User: The target is a DUF4160 domain-containing protein from Bacteroidota, possibly just one domain of it: MPKLAIYKTLVFFLYAYDLSERMHVHVSNTKSRKGKSAKIWLDTLEVFEQGSLTSKEINTEVKLLEKYGPQIAKRITEFATEGKINVLHLS

The starting binder is a nanobody: EVQLVESGGGLVQAGGSLRLSCVASGITLSDQALAWYRQPPGNERDWVATIVAEVISYADSVKGRFTVSRDNAKNTLYLQMNSLEPEDTATYYCWDWYSGIWGQGTLVTVSS

Backbone model:
């Protein structure tokens, strides 16, 4: 599971097979070990699967994607071209 | 400074074809995640296609009819649209994920 970015306990990631779909990102909370990830379209920032994340966590994730979306997209492209990612640590 | 300029739109009969171009400056297209979107009159902007490195993906509504390609020497992204239908009528936009920049759009009108 390639990680794209980390903000506190929130991890933004993708699977290799996601590259052949409309561009989206998975988000999980490391404090919820068995929780399902959220799924968010990167173009519209529409949450199409909330998973086990709370509405407050979703709002935080969307705000982070509004601010850092371009940098996360760069990590996706680096993974697609080079097969590796330098994880973005958000603050 | 990143700029994206779309062209190639116009009026076409149903069943016809058009090729749209998106010329980039300030970036090198082969290094970017790029997309085509369209906004039908009175509707939201819809995703059409994405290219990330060598991976191309399409919306279901355009698969088999639309083809994305790029010409790295001309720094240009193309959208070949075949078998056009009236529901393809929209303003078409090129978008660069890294800069977050949209082009101005190019209008495609498909008449029956």
């Amino acid at each position: 599971m390639p990680k794209l970015a980390i903000y506190k306990t929130l991890v933004f990631f993708l699977y290799a097979y996601d590259l052949s779909e409309r561009m989206h990102v998975h988000v999980s909370n490391t404090k919820s070990r068995k929780g399902k990830s959220a799924k968010i379209w990167l173009d519209t920032l529409e949450v199409f699967e909330q998973g086990s994340l709370t509405s407050k966590e979703i709002n935080t994730e969307v705000k982070l994607l509004e601010k850092y979306g371009p940098q996360i997209a760069k990590r996706i492209t680096e993974f697609a071209t080079e097969g590796k990612i330098n994880v973005l640590h958000l603050s | 400074e990143v700029q994206l300029v779309e062209s190639g739109g116009g009026l076409v009969q149903a069943g016809g074809s058009l090729r749209l171009s998106c010329v980039a400056s300030g970036i090198t297209l082969s290094d970017q995640a790029l997309a085509w979107y369209r906004q039908p009159p009175g509707n939201e902007r819809d995703w059409v296609a994405t290219i990330v490195a060598e991976v191309i993906s399409y919306a279901d509504s355009v698969k088999g009819r639309f083809t994305v390609s790029r010409d790295n020497a001309k720094n240009t992204l193309y959208l070949q649209m075949n078998s056009l239908e009236p529901e393809d009528t929209a303003t078409y936009y090129c978008w660069d994920w890294y800069s977050g920049i949209w082009g101005q759009g190019t209008l495609v009108t498909v008449s029956s």

Where do they meet?

Reply: At a patch of helices and loops. With each chain numbered sequentially, the nanobody's CDR2 lies against the target's Leu19 to Glu21, Thr77, Ala80 and Thr81, while CDR3 meets Met23, Leu42, Asp43, Ala73, Lys74 and Thr77. In the framework, Tyr37 hydrogen-bonds to the target's Asp43, and Trp47 rests against its Arg22. All structures and binding effects here come from evaluating computer-modelled interfaces, not from measurement.

User: Taking that as the baseline, what does S57E do?

Reply: The binder's Ser57 touches the target's Ser20 and Glu21 and hydrogen-bonds to the Glu21 backbone. The change is disfavored by the calculation. The mutant has no reliable pose, but placing a negative charge beside Glu21 may cause repulsion.

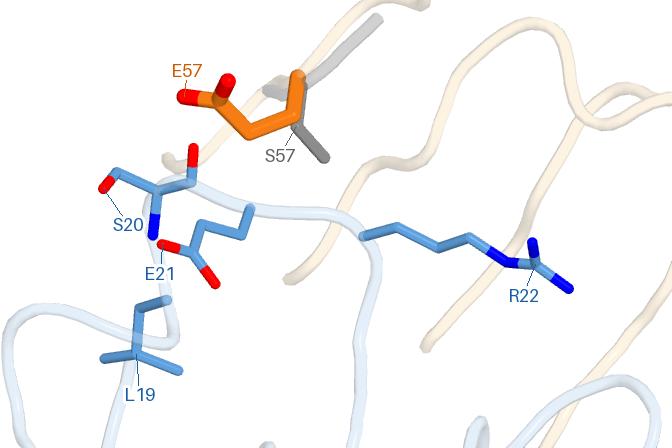
S57E near the target's Ser20 and Glu21, with the old side chain gray, the new one orange and target residues blue. Here and below, any dashes link polar atoms that lie close in one sampled model; the discussion ignores those that don't recur across predictions.

User: What about A53W with S57I?

Reply: Ala53 in CDR2 sits against the target's Ala80 and Thr81, and Ser57 against Ser20 and Glu21. The pair is predicted to destabilize the complex. Its placement is uncertain, and either larger side chain could be crowding the target.

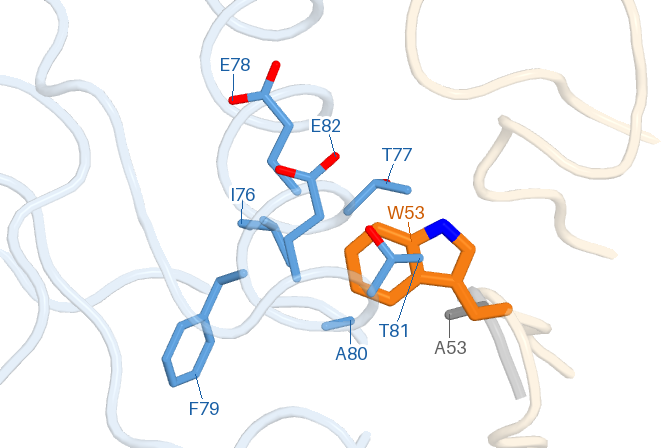
A53W, laid onto the baseline pose, near the target's Thr77, Ala80 and Thr81.

User: And A33N with A53Q?

Reply: Ala33 in CDR1 only grazes the target's Met23 and Thr77, while Ala53 meets Ala80 and Thr81. This mutant is predicted to be damaging. No dependable pose emerges, though there may be too little room for one or both amides.

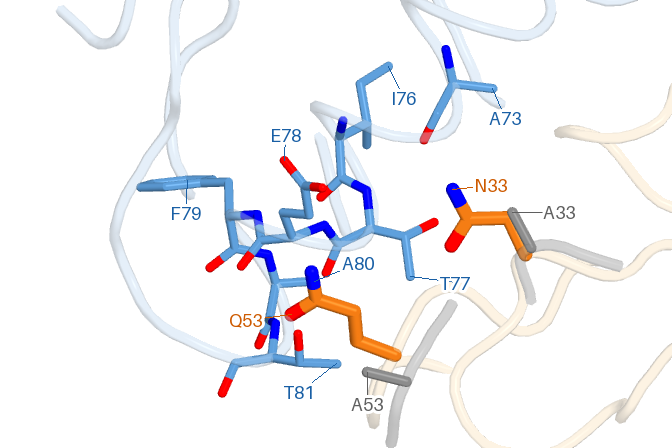
A33N and A53Q, laid onto the baseline pose, near the target's Ala73, Thr77, Ala80 and Thr81.

User: How does D31E fare?

Reply: Asp31 in CDR1 just brushes the target's Thr77. The change is predicted to be tolerated, with no clear gain, and the baseline stays. The pose is unresolved, but keeping the same charge at a peripheral position plausibly alters little.

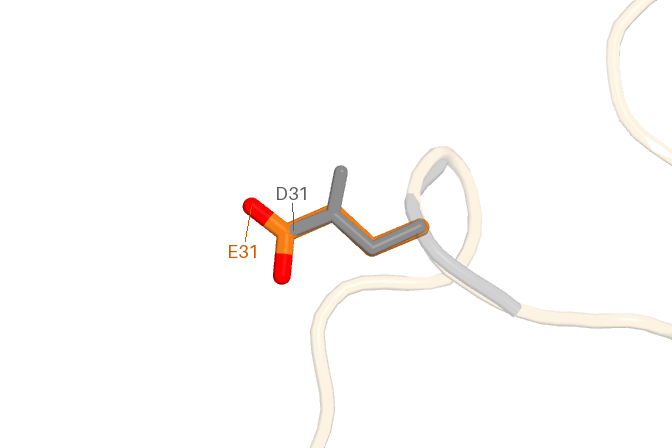
D31E, with no target residue close enough to be drawn.

User: Suppose V52A is combined with Y98F.

Reply: Val52 in CDR2 leans on the target's Thr77. Tyr98 in CDR3 touches Lys74 and Thr77 and hydrogen-bonds to the latter. The calculation disfavors the combination and gives no trustworthy pose. Alanine offers less nonpolar surface and phenylalanine lacks the hydroxyl, so either could loosen the hold on Thr77.

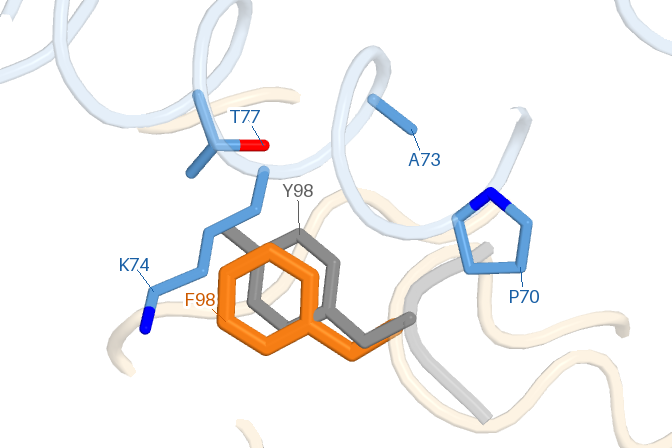
Y98F near the target's Ala73, Lys74 and Thr77.

User: What happens with Y98H?

Reply: This replaces the same tyrosine, with its Lys74 contact and Thr77 hydrogen bond. It is predicted to stabilize the complex greatly and becomes the baseline. His98 keeps those interactions and adds the target's Ala73, although the binder's Ala53 loses Thr81. A smaller ring that can still hydrogen-bond probably fits closer to this helix.

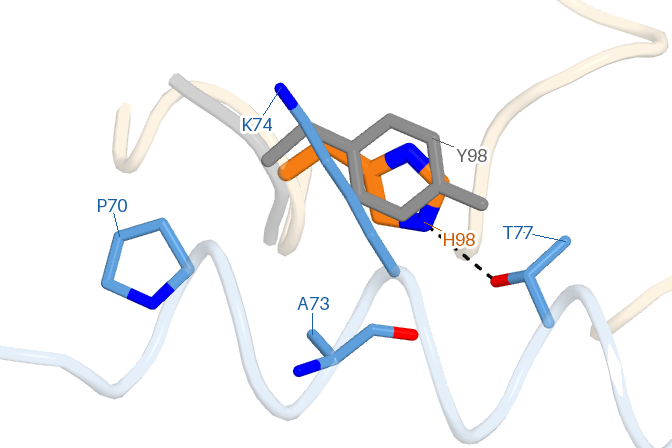
Y98H near the target's Pro70, Ala73, Lys74 and Thr77.

User: From there, what about V52A with S57Q?

Reply: Val52 now contacts the target's Met23 as well as Thr77, and Ser57 lies against Ser20 and Glu21. The mutant is strongly disfavored by the calculation. Without a credible pose, I can only suggest lost packing at 52, crowding at 57, or both.

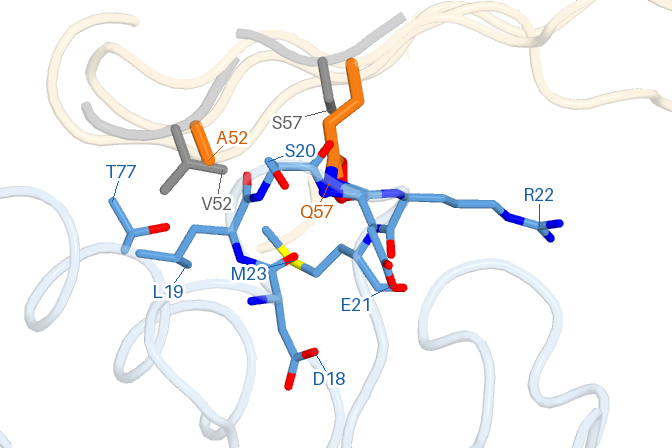
V52A and S57Q near the target's Ser20, Glu21, Met23 and Thr77.

User: And W97H together with H98P?

Reply: Trp97 in CDR3 covers the target's Met23, Leu42, Asp43 and Ala73, and His98 holds Ala73, Lys74 and Thr77. The pair is predicted to be highly damaging. The pose is unclear. Histidine supplies less nonpolar surface than tryptophan, while proline removes a hydrogen-bonding side chain and constrains the loop, so both are suspects.

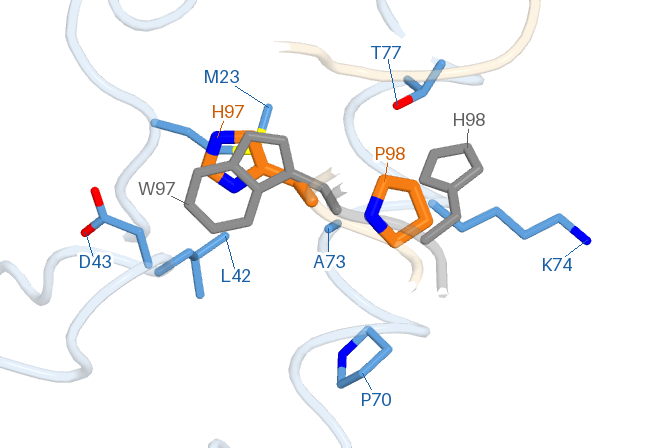
W97H and H98P near the target's Met23, Leu42, Lys74 and Thr77.

User: What does W97R do?

Reply: It removes the indole from Met23, Leu42, Asp43 and Ala73 of the target, and is predicted to destabilize the complex severely. No convincing pose results. Arginine could in principle pair with Asp43, but the largely nonpolar surroundings probably suit a ring better than a charge.

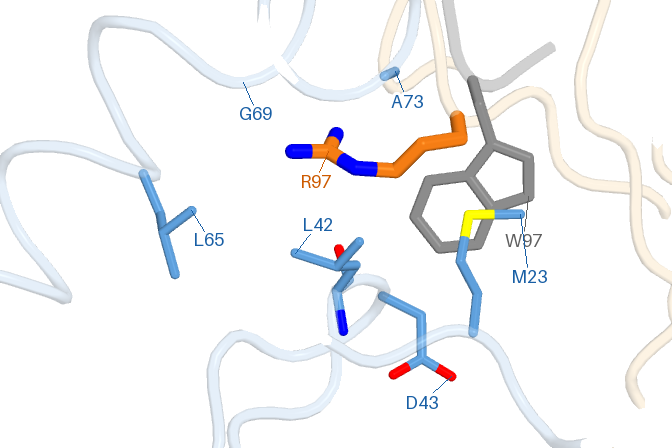
W97R near the target's Met23, Leu42, Asp43 and Ala73.

User: And if V52S accompanies W97R?

Reply: That also replaces the valine touching the target's Met23 and Thr77. The calculation heavily disfavors this mutant, again without a settled pose. Since W97R alone carries a large penalty, we learn little about serine except that it offers no rescue.

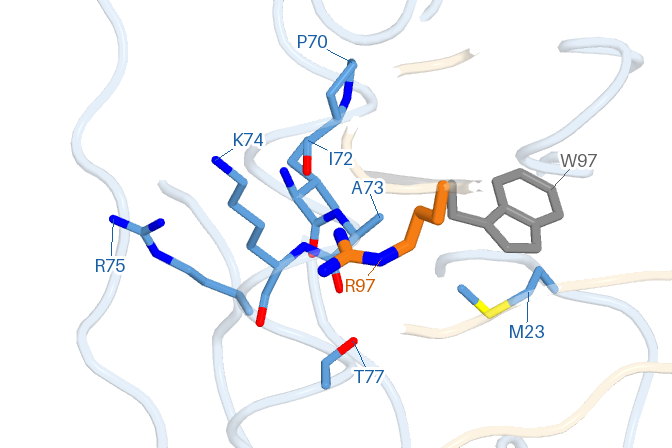
W97R, laid onto the baseline pose, near the target's Met23, Ala73 and Thr77.

User: How about A53S with G100F?

Reply: Ala53 touches the target's Ala80, while Gly100 in CDR3 has no consistent contact. The pair is predicted to be advantageous and becomes the baseline. Ser53 keeps Ala80, and Phe100 reaches the target's Gly69 and Pro70. Glycine leaves room for a ring to approach, and proline offers it a nonpolar face. That could explain the gain, but neither change is tested alone.

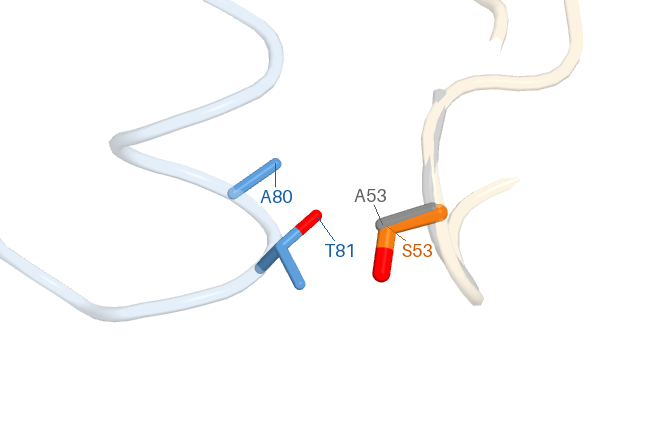
A53S near the target's Ala80 and Thr81.

User: What does W97F do in that background?

Reply: Trp97 here touches the target's Met23, Leu42 and Asp43. The change is favored by the calculation and is carried into the baseline. Phe97 keeps those partners, while the binder's Val52 gains contact with Met23, Trp95 with Asp43, and Phe100 with Leu42. The smaller nonpolar ring may let its neighbours settle closer.

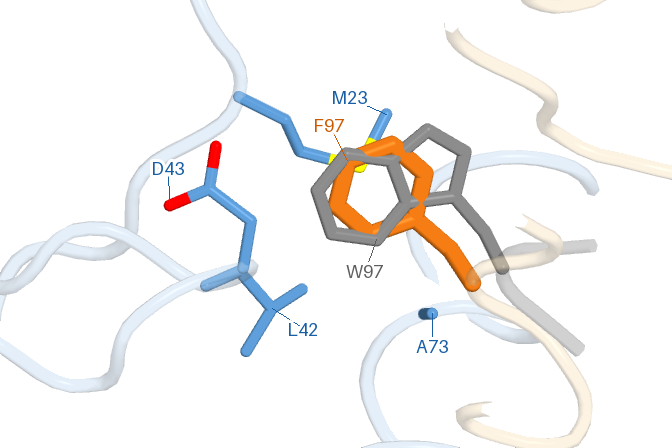
W97F near the target's Met23, Leu42, Asp43 and Ala73.

User: And F97H with S99W?

Reply: Phe97 spans the target's Met23, Leu42 and Asp43, whereas Ser99 in CDR3 only skims Pro70. This mutant is predicted to destabilize the complex. His97 retains just Met23, and Trp99 still hardly reaches Pro70. The lost packing at 97 is a plausible cause, though the two effects cannot be separated.

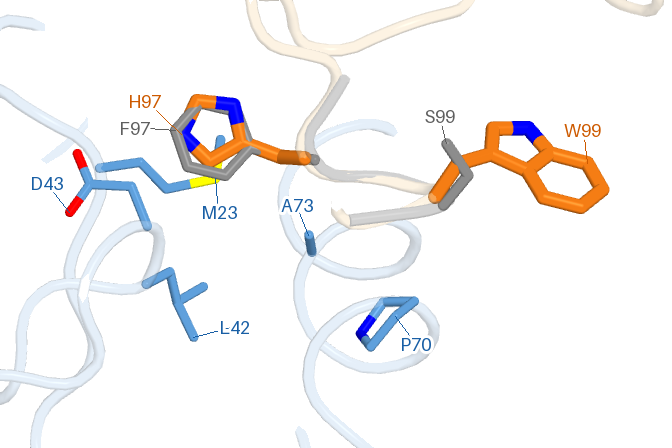
F97H and S99W near the target's Met23, Leu42, Asp43 and Pro70.

User: What about H98Q?

Reply: His98 lies along the target's Ala73, Lys74 and Thr77, with a hydrogen bond to Thr77. The change is predicted to be very damaging. Gln98 keeps the bond and touches Ala73 and Lys74, but no longer packs against Thr77. The binder's Phe100 loses Leu42, while Ser57 regains its bond to the Glu21 backbone. Hydrogen bonding alone seems insufficient at 98, where a compact ring probably matters too.

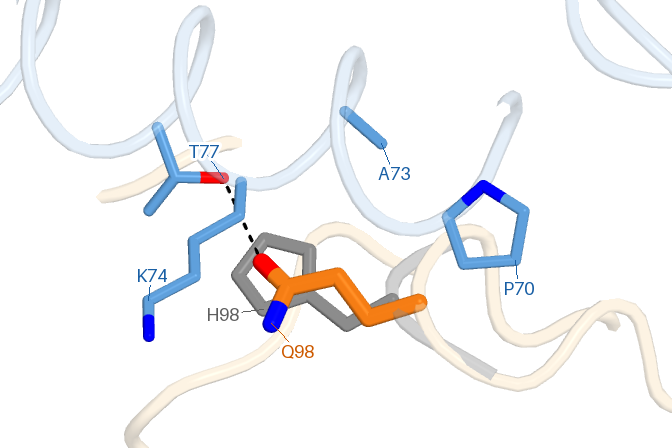
H98Q near the target's Ala73, Lys74 and Thr77.

User: How does F97N compare with the baseline?

Reply: It takes the phenyl ring away from the target's Met23, Leu42 and Asp43, and the calculation strongly disfavors it. Asn97 touches Met23 and Ala73 and hydrogen-bonds to the Leu42 backbone, but neither it nor Phe100 now packs against Leu42. The new bond apparently cannot make up for the lost nonpolar contact.

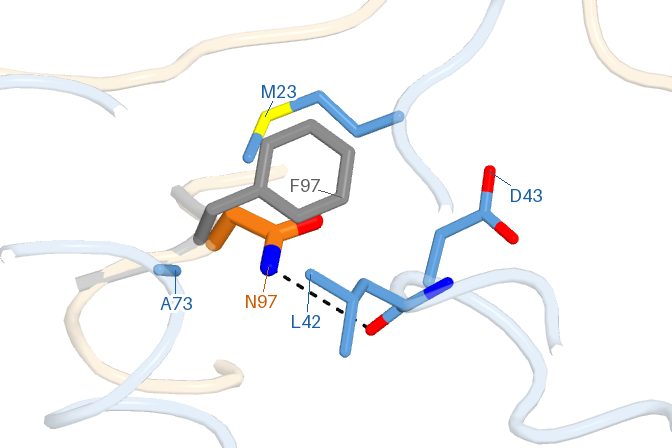
F97N near the target's Met23, Leu42, Asp43 and Ala73.

User: What does S57E do on the present baseline?

Reply: Ser57 still adjoins the target's Ser20 and Glu21. The change is predicted to destabilize this complex too. Glu57 keeps only Ser20, while the binder's Val52 loses Met23 and Ser53 loses Ala80. This is consistent with repulsion from Glu21, or simple bulk, shifting CDR2.

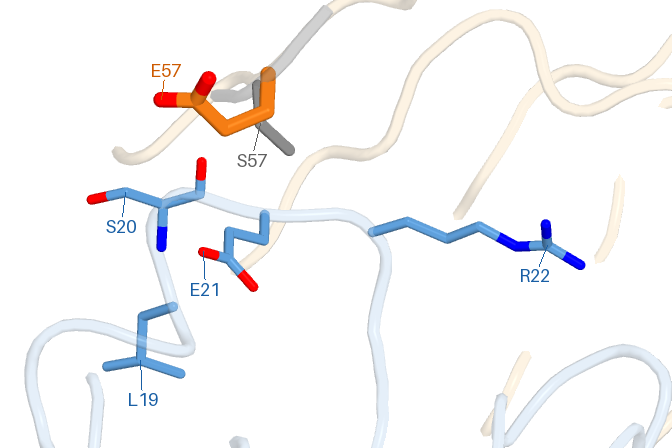
S57E near the target's Leu19, Ser20, Glu21 and Arg22.

User: And T50I?

Reply: Thr50 in CDR2 makes only glancing contact with the target's Met23. The change is predicted to be severely damaging. No reliable pose emerges, and that faint contact does not explain so large an effect.

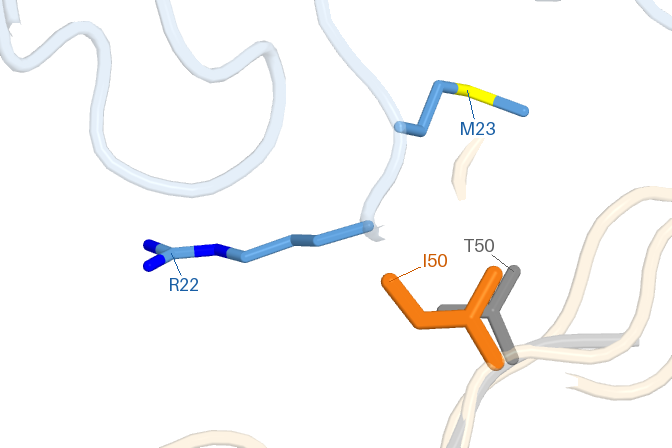
T50I near the target's Arg22 and Met23.

User: What about S99W with F100R?

Reply: Ser99 skims the target's Pro70, and Phe100 covers Leu42, Gly69 and Pro70. The pair is disfavored by the calculation. Trp99 finds no steady partner and Arg100 keeps only Pro70. Elsewhere, the binder's Ser53 gains contact and a hydrogen bond with Thr81, and Ser57 bonds to the Glu21 backbone. Losing the ring at 100 may outweigh those gains, but Trp99 could also contribute.

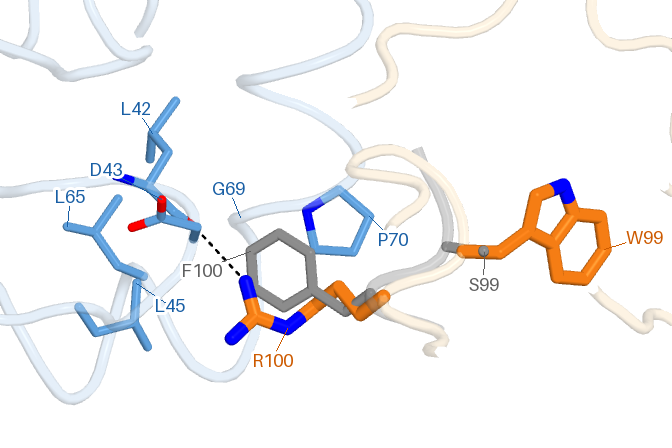
S99W and F100R near the target's Leu42, Gly69 and Pro70.

User: Which design is best overall?

Reply: The one carrying A53S, W97F, Y98H and G100F: EVQLVESGGGLVQAGGSLRLSCVASGITLSDQALAWYRQPPGNERDWVATIVSEVISYADSVKGRFTVSRDNAKNTLYLQMNSLEPEDTATYYCWDFHSFIWGQGTLVTVSS

The calculation favors it over the start by a wide margin, with moderate confidence in its interface.

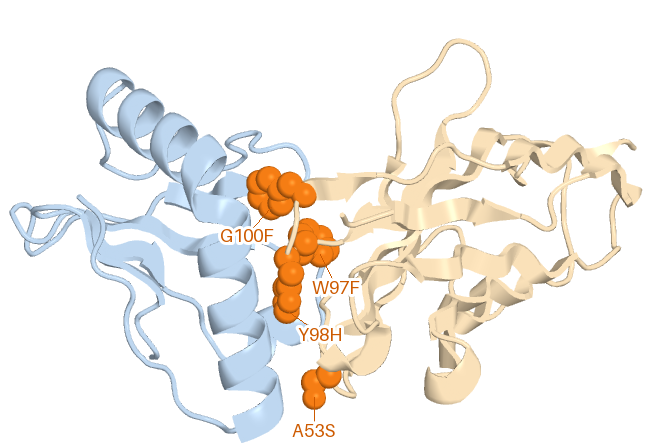
The final complex, with the target pale blue, the binder pale orange and the side chains that differ from the start as orange spheres.

User: So what does this target want from a binder?

Reply: The predictions favor closely fitting rings in CDR3. At binder position 97, phenylalanine suits the target's Met23, Leu42 and Asp43 better than tryptophan. At 98, histidine combines packing along Ala73, Lys74 and Thr77 with a hydrogen bond to Thr77. Phe100 extends the interface over Leu42, Gly69 and Pro70, although its benefit is only seen together with Ser53.

In CDR2, the predictions favor keeping Thr50, Val52 against the target's Met23 and Thr77, and small residues at 53 and 57, facing Ala80 and Ser20 to Glu21 respectively. The evidence at 52 and 53 comes only from paired changes. The binder's Tyr37, Trp47, Val55 and Trp95 also contact the target but are never varied.

The clearest things to avoid, by these predictions, are arginine or asparagine at 97, glutamine at 98, isoleucine at 50 and glutamate at 57. Here, an added hydrogen bond does not appear to be worth giving up ring packing.